The binder covers a mostly helical patch on a tetratricopeptide repeat protein from Paenibacillaceae. One stretch of this surface mixes hydrophobic and acidic side chains, while a shorter one presents serine, tyrosine and phenylalanine between loop residues.

Target sequence: MANDKQKKPLEEVKKLHAKGVDGDKKAAKNANEKLAKLREAEPSDALIEAYYGSSLALLARDAAKPLEKADKAQEGLDALNRAVKLDPGHKEIRLLRANVCVRLPESYFQCSRTAIEDFTFLLDRYKENSSYLSHKQVSEILRQLSTAYQNAGNPAEASAVLQRLAQHKSAKK

Starting nanobody: DVQLQESGGGLVQAGGSLRLSCAASGSTLSDVMSGWWRQAPGKEREFVARILGGRNIVLADSVKGRFTISIDSAENTLALQMNRLKPEDTAVYYCFALEDGEYWGQGTQVTVSS

The predicted pose of the binder on its target:
């Protein structure tokens, strides 16, 4: 969790990061630069570390050269793994790592298992407390979990998860 | 387009060695992500090793200390040196490369007899 003096800068950076996720390359680069500075100021802050890792994955997406893409993606994954080690129960950190891992090439990174772990963690917490995730968040997590199972070469589990998604969508909101 | 061709598979006694090679055309292996996966009969595909641009090597825990991955930049080939082979290493071995997409070879059979 970021300390209080980092809250406003981190909230600003989250907005830039979200624009970057949607394809805005300048926002992604700006977010990464600001996160690097926040990380220097608070090197043990798990949430800053996770956003820094996620922003590196955006830079990897946007890079032209395969070697640069791979270097930045690996650096991003390493930062996300450190963030989870620092705060294993943090909802937002698990979401950030899972979303990066489900999009990375399985043949090289083998992080579909990590995405499955993180999405399953989140869904288990939701089972224990139905206010942990919104109805929309659960739908998105189930969709991405199905993708992660497909990437891992497990289409039977992917189909089972899609059935859970259909049941969830038909449930009273 | 990128094409990958494995060679060097075969039958070997437990404790023996094999060297697999993967020749690439349409891609410079020292500039990309590449590596090896394997699939044994009745099992899911299993990661073996990867290399980034001739450096940054990762090996699966099951092969650490026994297998070595490398790139020969002059020949543009990816190699997997497999030592102290076990029957559990029996599989079809596939090389891969990530360029503008995902490319795979057709596979080479490795059989380790007890």
């Amino acid at each position: 969790m970021a300390n209080d003096k980092q809250k406003k800068p981190l909230e600003e950076v989250k907005k830039l990061h979200a624009k970057g996720v949607d394809g805005d390359k300048k926002a992604a680069k700006n977010a990464n630069e600001k996160l690097a500075k926040l990380r220097e100021a608070e090197p043990s802050d798990a949430l800053i570390e996770a956003y820094y890792g996620s922003s590196l994955a955006l830079l990897a997406r946007d890079a032209a050269k395969p070697l640069e893409k791979a270097d930045k993606a690996q650096e991003g994954l390493d930062a996300l793994n450190r963030a989870v080690k620092l705060d294993p129960g943090h909802k937002e950190i698990r979401l950030l790592r899972a979303n990066v891992c489900v999009r990375l090439p399985e043949s090289y990174f083998q992080c579909s298992r990590t995405a499955i772990e993180d999405f399953t963690f989140l869904l288990d917490r939701y089972k224990e407390n139905s206010s942990y995730l919104s109805h929309k968040q659960v739908s998105e997590i189930l969709r991405q979990l199905s993708t992660a199972y497909q990437n891992a070469g497990n289409p039977a589990e992917a189909s089972a998860v899609l059935q859970r998604l259909a049941q969830h969508k038909s449930a009273k909101k | 387009d990128v094409q990958l061709q494995e060679s060097g598979g075969g039958l070997v006694q437990a404790g023996g060695s094999l060297r697999l090679s993967c020749a690439a055309s349409g891609s410079t292996l020292s500039d990309v992500m590449s590596g090896w996966w394997r699939q044994a009969p009745g099992k899911e595909r299993e990661f073996v090793a990867r290399i980034l641009g001739g450096r940054n090597i990762v090996l699966a825990d099951s092969v650490k200390g026994r297998f070595t991955i490398s790139i020969d930049s002059a020949e543009n080939t990816l190699a997997l040196q497999m030592n102290r082979l076990k029957p559990e290493d029996t599989a079809v071995y596939y090389c891969f490369a990530l360029e503008d997409g995902e490319y795979w070879g057709q596979g080479t059979q490795v059989t380790v007899s007890s």

All structures and outcomes here are computed predictions, untested by experiment. Numbering runs sequentially along each chain and follows no antibody scheme.

At the start, the binder's Trp37, Phe96, Glu102 and Trp104 surround target Ser107, while its Met33, Arg50, Phe96 and Leu98 meet target Tyr108.

## Variant 1: N56F, F96H

With N56F and F96H, predicted binding suffers. Binder Asn56 only grazes target Asp71 and Tyr108, whereas Phe96 in CDR3 rests against target Ser107 and Tyr108. The variant cannot be placed reliably, so its contacts are unknown. A smaller, more polar histidine may cover the tyrosine less well, but either mutation could be responsible.

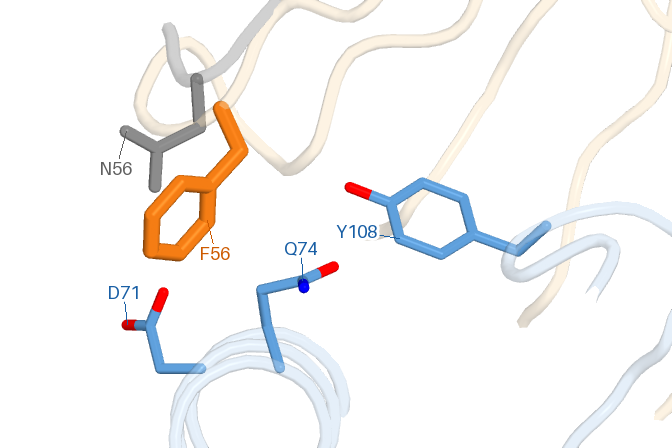
N56F laid onto the earlier pose near target Asp71, Gln74 and Tyr108, with the old side chain gray, the new one orange and target residues blue. Only one of the repeated predictions is pictured each time, with dashes for its possible hydrogen bonds; some don't hold up in repeat predictions, and the text doesn't count them.

## Variant 2: V32M, F96M

Modeling suggests that V32M with F96M loosens binding relative to the running best, still the starting design. Binder Val32 has only marginal contact with target Pro66, and no dependable arrangement emerges after mutation. Methionine keeps binder position 96 hydrophobic but lacks a rigid ring to set against target Tyr108, a possible cost that cannot be separated from V32M.

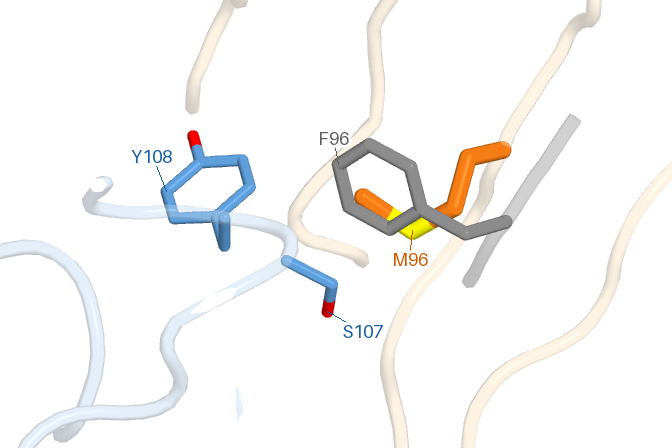
F96M beside target Ser107 and Tyr108.

## Variant 3: R50G, E99D

The R50G and E99D variant is predicted to perform better than the running best. Arg50 in the binder's CDR2 lies against target Tyr108 and hydrogen-bonds to its backbone and to Gln110; glycine merely brushes Tyr108. Binder position 99 goes from no lasting contact to skimming target Pro66.

These contacts do not explain the gain. Removing arginine might relieve crowding or the cost of burying a charge, though E99D could contribute. Both mutations carry forward.

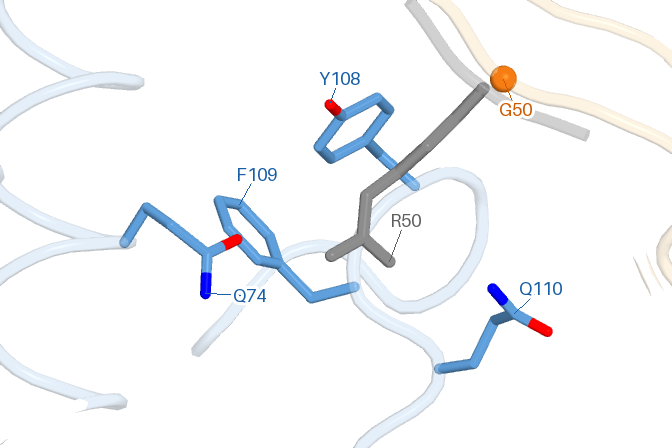
R50G with target Gln74, Tyr108, Phe109 and Gln110.

## Variant 4: G50F, L52I, G53I

With G50F, L52I and G53I, the design likely ranks far below the running best. Beforehand, binder Leu52 sits against target Leu67 and Ala70, while the two glycines lightly touch the target. The variant has no reliable placement. Bulky replacements for glycine could crowd the interface or strain CDR2, and isoleucine's branching may also alter the fit.

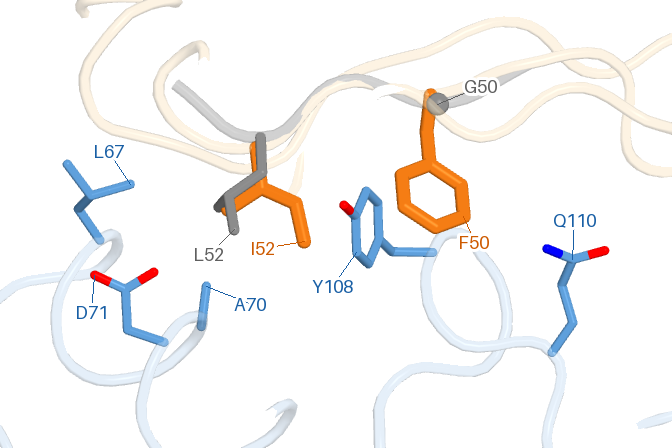
L52I and G50F laid onto the earlier pose near target Leu67, Ala70 and Tyr108.

## Variant 5: I51Y

The I51Y mutant looks like a large step backward in the prediction. Binder Ile51 scarcely reaches target Tyr108, and the mutant's position on the target is uncertain. Losing so faint a contact seems an insufficient explanation. This position usually points into the nanobody's core, so isoleucine's shape may support CDR2 from within.

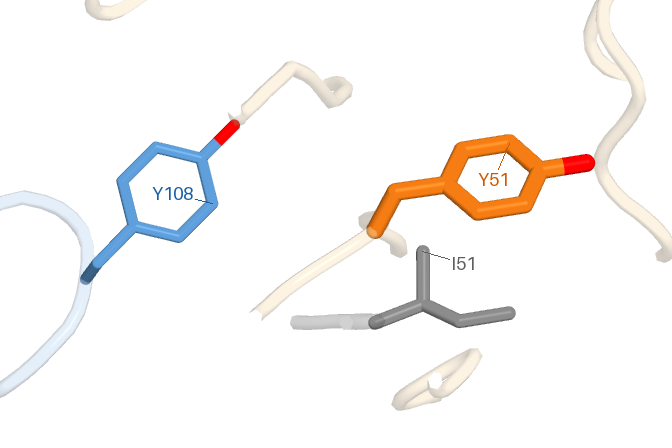
I51Y near target Tyr108.

## Variant 6: I51R, R55L

With I51R and R55L, modeled binding suffers badly, and no trustworthy complex emerges. Binder Arg55 forms a salt bridge with target Asp71, which leucine cannot do. Arginine at binder position 51 also puts a charge where a hydrophobic side chain probably belongs. Either change could account for the loss.

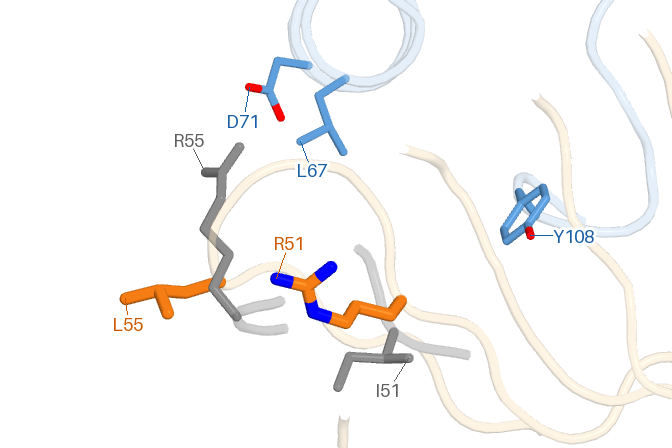
I51R and R55L with target Leu67, Asp71 and Tyr108.

## Variant 7: L52D, F96Y, L98M

The computation suggests that L52D, F96Y and L98M together greatly loosen binding. In the running best, binder Leu52 meets target Leu67 and Ala70, Phe96 meets target Ser107 and Tyr108, and Leu98 meets target Pro105. The new contacts are unresolved. Aspartate is a poor chemical match for a hydrophobic patch, and tyrosine's hydroxyl may lack room or a partner, but no single cause is isolated.

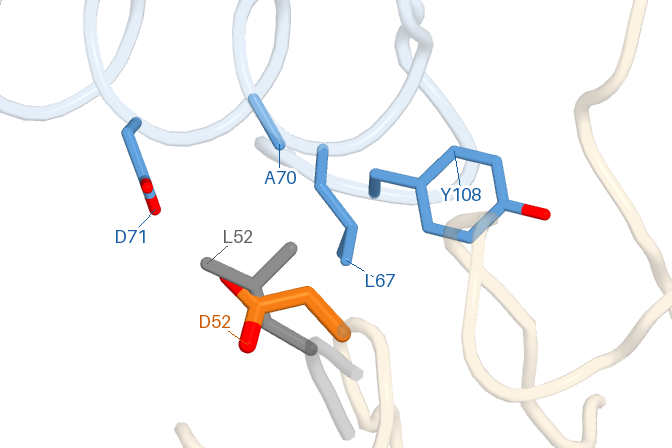
L52D with target Leu67, Ala70, Asp71 and Tyr108.

## Variant 8: F96L, D99E

The F96L and D99E variant is expected to perform far worse than the running best. It replaces the binder's ring beside target Ser107 and Tyr108 and lengthens an acidic side chain that only skims target Pro66. No convincing pose results. The lost ring is the likelier cause, given its closer contact with the target.

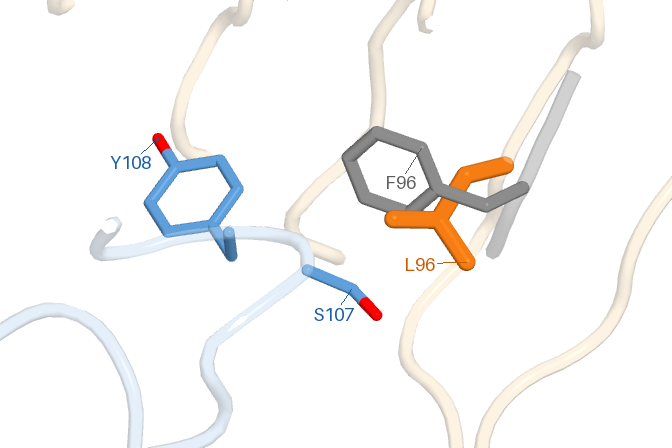
F96L beside target Ser107 and Tyr108.

## Variant 9: D31S, L98T, D99E

With D31S, L98T and D99E, the design likely ranks alongside the running best. Binder position 31 loses its backbone hydrogen bond to target Leu67, Thr98 preserves the contact with target Pro105, and Glu99 has no steady partner. Elsewhere, binder Arg45 gains a hydrogen bond to the backbone of target Asn151, while binder Leu52 and Glu102 reach target Tyr108 and Pro105, respectively.

Gains and losses may cancel, and none of these mutations is kept. Tolerance of D99E here points further toward F96L as the previous variant's problem.

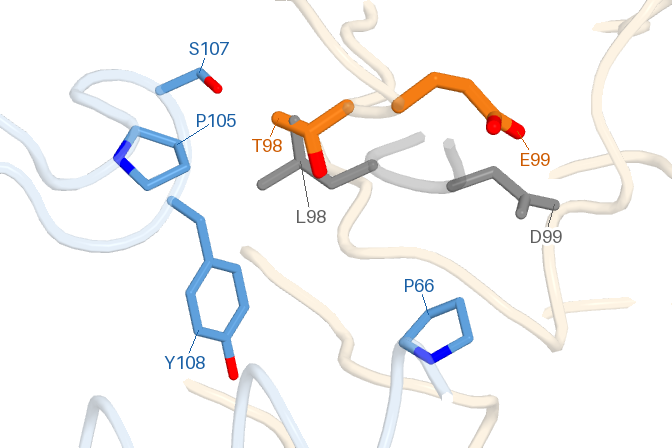
L98T and D99E with target Pro66, Pro105, Ser107 and Tyr108.

## Variant 10: M33A

The M33A mutant looks like a large improvement in predicted binding. Met33 in the binder's CDR1 contacts target Ala70, Tyr108 and Phe109; alanine retains only Tyr108. Meanwhile, binder Leu52 settles against target Tyr108, and binder Glu102 meets target Pro105 and hydrogen-bonds to the backbone of Glu106.

A plausible reading is that the long methionine holds the surfaces apart, while a methyl group lets neighboring residues close in. The gain belongs to this mutation alone, which joins the running best.

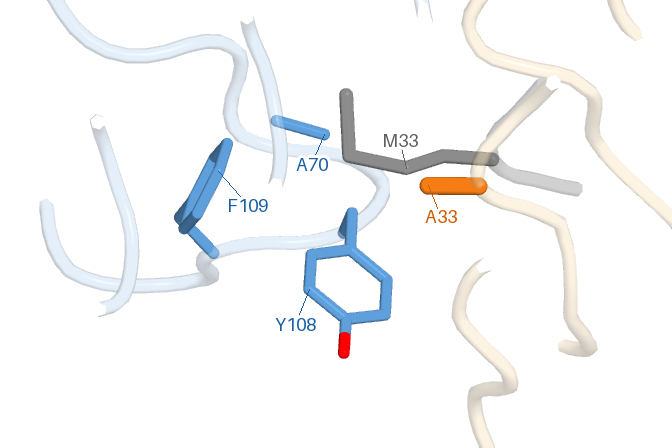
M33A with target Ala70, Tyr108 and Phe109.

## Variant 11: G54N, I57P, V58I

With G54N, I57P and V58I, predicted binding improves. Binder positions 54 and 57 make no persistent target contact before or after. Val58 only brushes target Tyr108 and Gln110, whereas the larger isoleucine rests on Tyr108. Binder Arg55 adds a hydrogen bond to the backbone of target Asp71 and lies along Gln74, although binder Leu52 loses contact with target Leu67 and Asp71.

Better coverage of the tyrosine may help, as may a loop stiffened by proline. Their shares are unknown, and all three mutations carry forward.

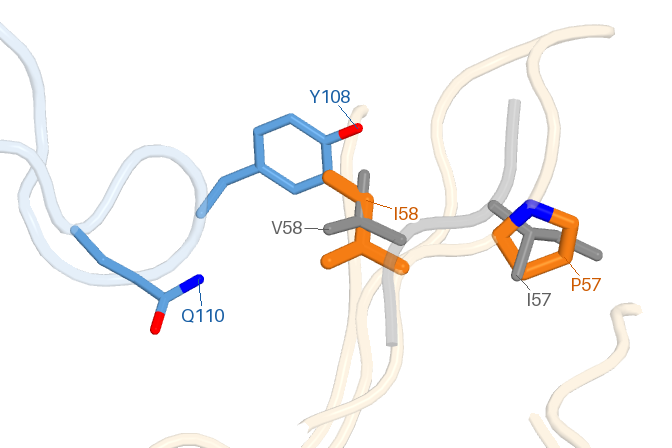
V58I and I57P near target Tyr108 and Gln110.

## Variant 12: S34G, F96M, L98R

Modeling suggests that S34G, F96M and L98R loosen binding sharply, leaving the pose undetermined. Beforehand, binder Ser34 grazes target Tyr108, Phe96 covers target Ser107 and Tyr108, and Leu98 leans on target Pro105. A long, charged arginine may suit that proline poorly, but the missing ring or glycine's flexibility could matter as much.

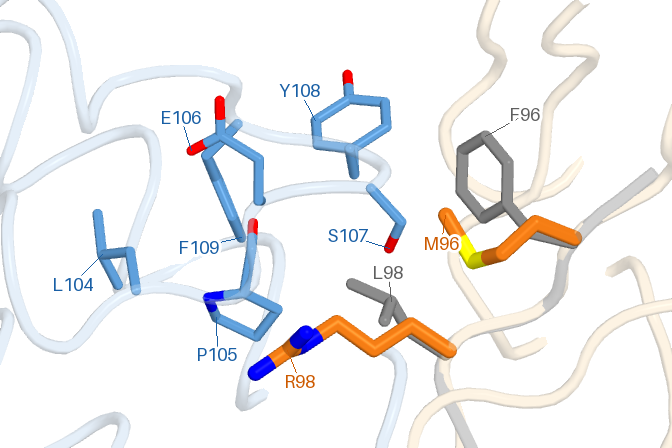
L98R and F96M laid onto the earlier pose beside target Leu104 through Phe109.

## Variant 13: I51L, D99P, E102D

The I51L, D99P and E102D variant is predicted to perform far worse than the running best. Binder positions 51 and 99 keep their faint contacts. Binder Glu102 lies against target Pro105 and Ser107 and hydrogen-bonds to the serine's backbone and side chain; aspartate keeps only the side-chain bond. Binder Arg55 also loses its hold on target Gln74 and the Asp71 backbone, while Leu52 regains target Leu67.

Aspartate's shorter reach is a reasonable explanation, though the other mutations may reshape the loops.

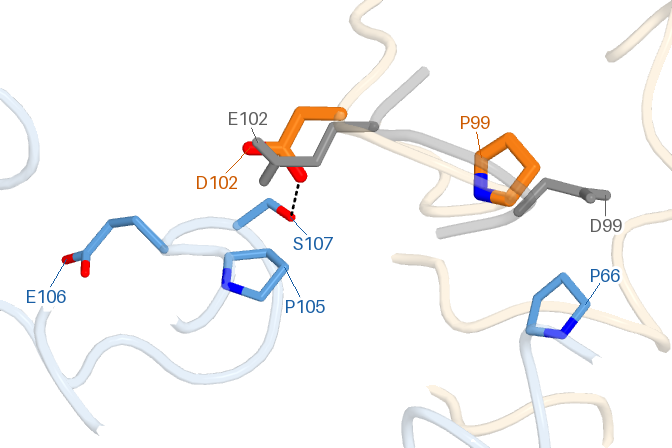
E102D and D99P with target Pro66, Pro105, Glu106 and Ser107.

## Variant 14: L98P

With L98P, the design likely ranks far below the running best. Binder Leu98 rests on target Pro105, and the mutant yields no credible complex. Since threonine is tolerated here in variant 9, albeit in a different background, smaller size is probably not the whole issue. Proline restricts the backbone and removes its hydrogen-bond donor, which may distort CDR3.

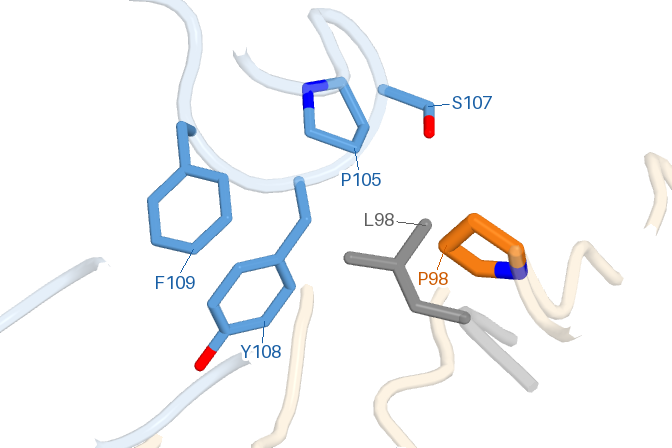
L98P with target Pro105, Ser107, Tyr108 and Phe109.

## Variant 15: A33V, G50L, F96L

The A33V, G50L and F96L mutant looks like a major step backward in the model. Binder Ala33 and Phe96 sit against target Tyr108, with Gly50 just within reach; where their replacements sit is uncertain. Added bulk at positions 33 and 50 may crowd the tyrosine, although F96L could explain the loss by itself.

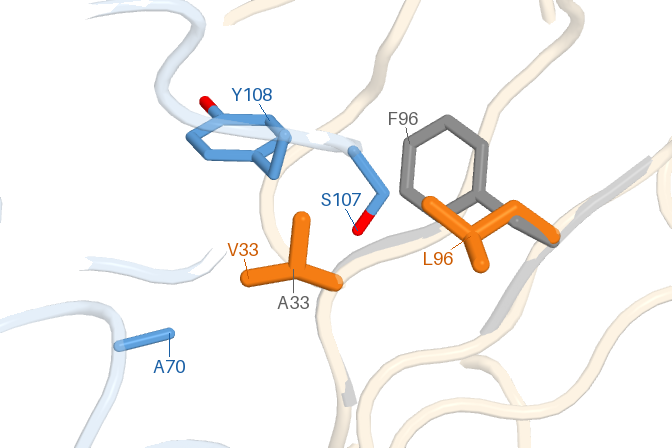
F96L and A33V laid onto the earlier pose near target Ala70, Ser107 and Tyr108.

## The resulting design and the target's preferences

The overall best is variant 11: DVQLQESGGGLVQAGGSLRLSCAASGSTLSDVASGWWRQAPGKEREFVAGILGNRNPILADSVKGRFTISIDSAENTLALQMNRLKPEDTAVYYCFALDDGEYWGQGTQVTVSS

It carries M33A, R50G, G54N, I57P, V58I and E99D, and is predicted to rank far above the start, with a confidently modeled interface.

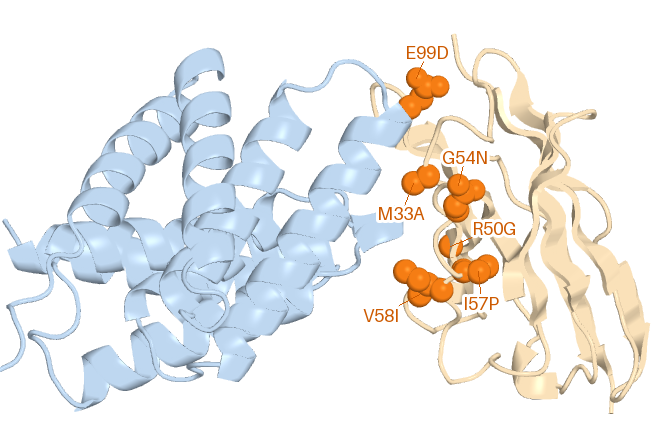
The whole final complex, with the target pale blue, the binder pale orange and side chains that differ from the start as orange spheres.

The predictions favor a binder that encloses target Ser107 and Tyr108 while leaving the tyrosine room. That means a small side chain at binder position 33 and, less certainly, at 50, bordered by hydrophobic Leu52, Ile58 and Phe96. Every variant replacing Phe96 fares worse, though always with other mutations present. Binder Glu102 supplies the reach to hydrogen-bond with target Ser107. The framework aromatics, never varied, also contribute contacts: Trp37 and Trp104 at target Ser107, and Phe47 at target Gln110.

Around this center, the favored design keeps positively charged Arg55 opposite target Asp71, a backbone hydrogen bond from Asp31 to target Leu67, and Leu98 against target Pro105, where threonine may also serve. In the binder, the predictions argue against proline at 98 and tyrosine at 51 and, more tentatively, against other replacements of Ile51, bulk at 50, charge at 52 or 98, and shortening Glu102.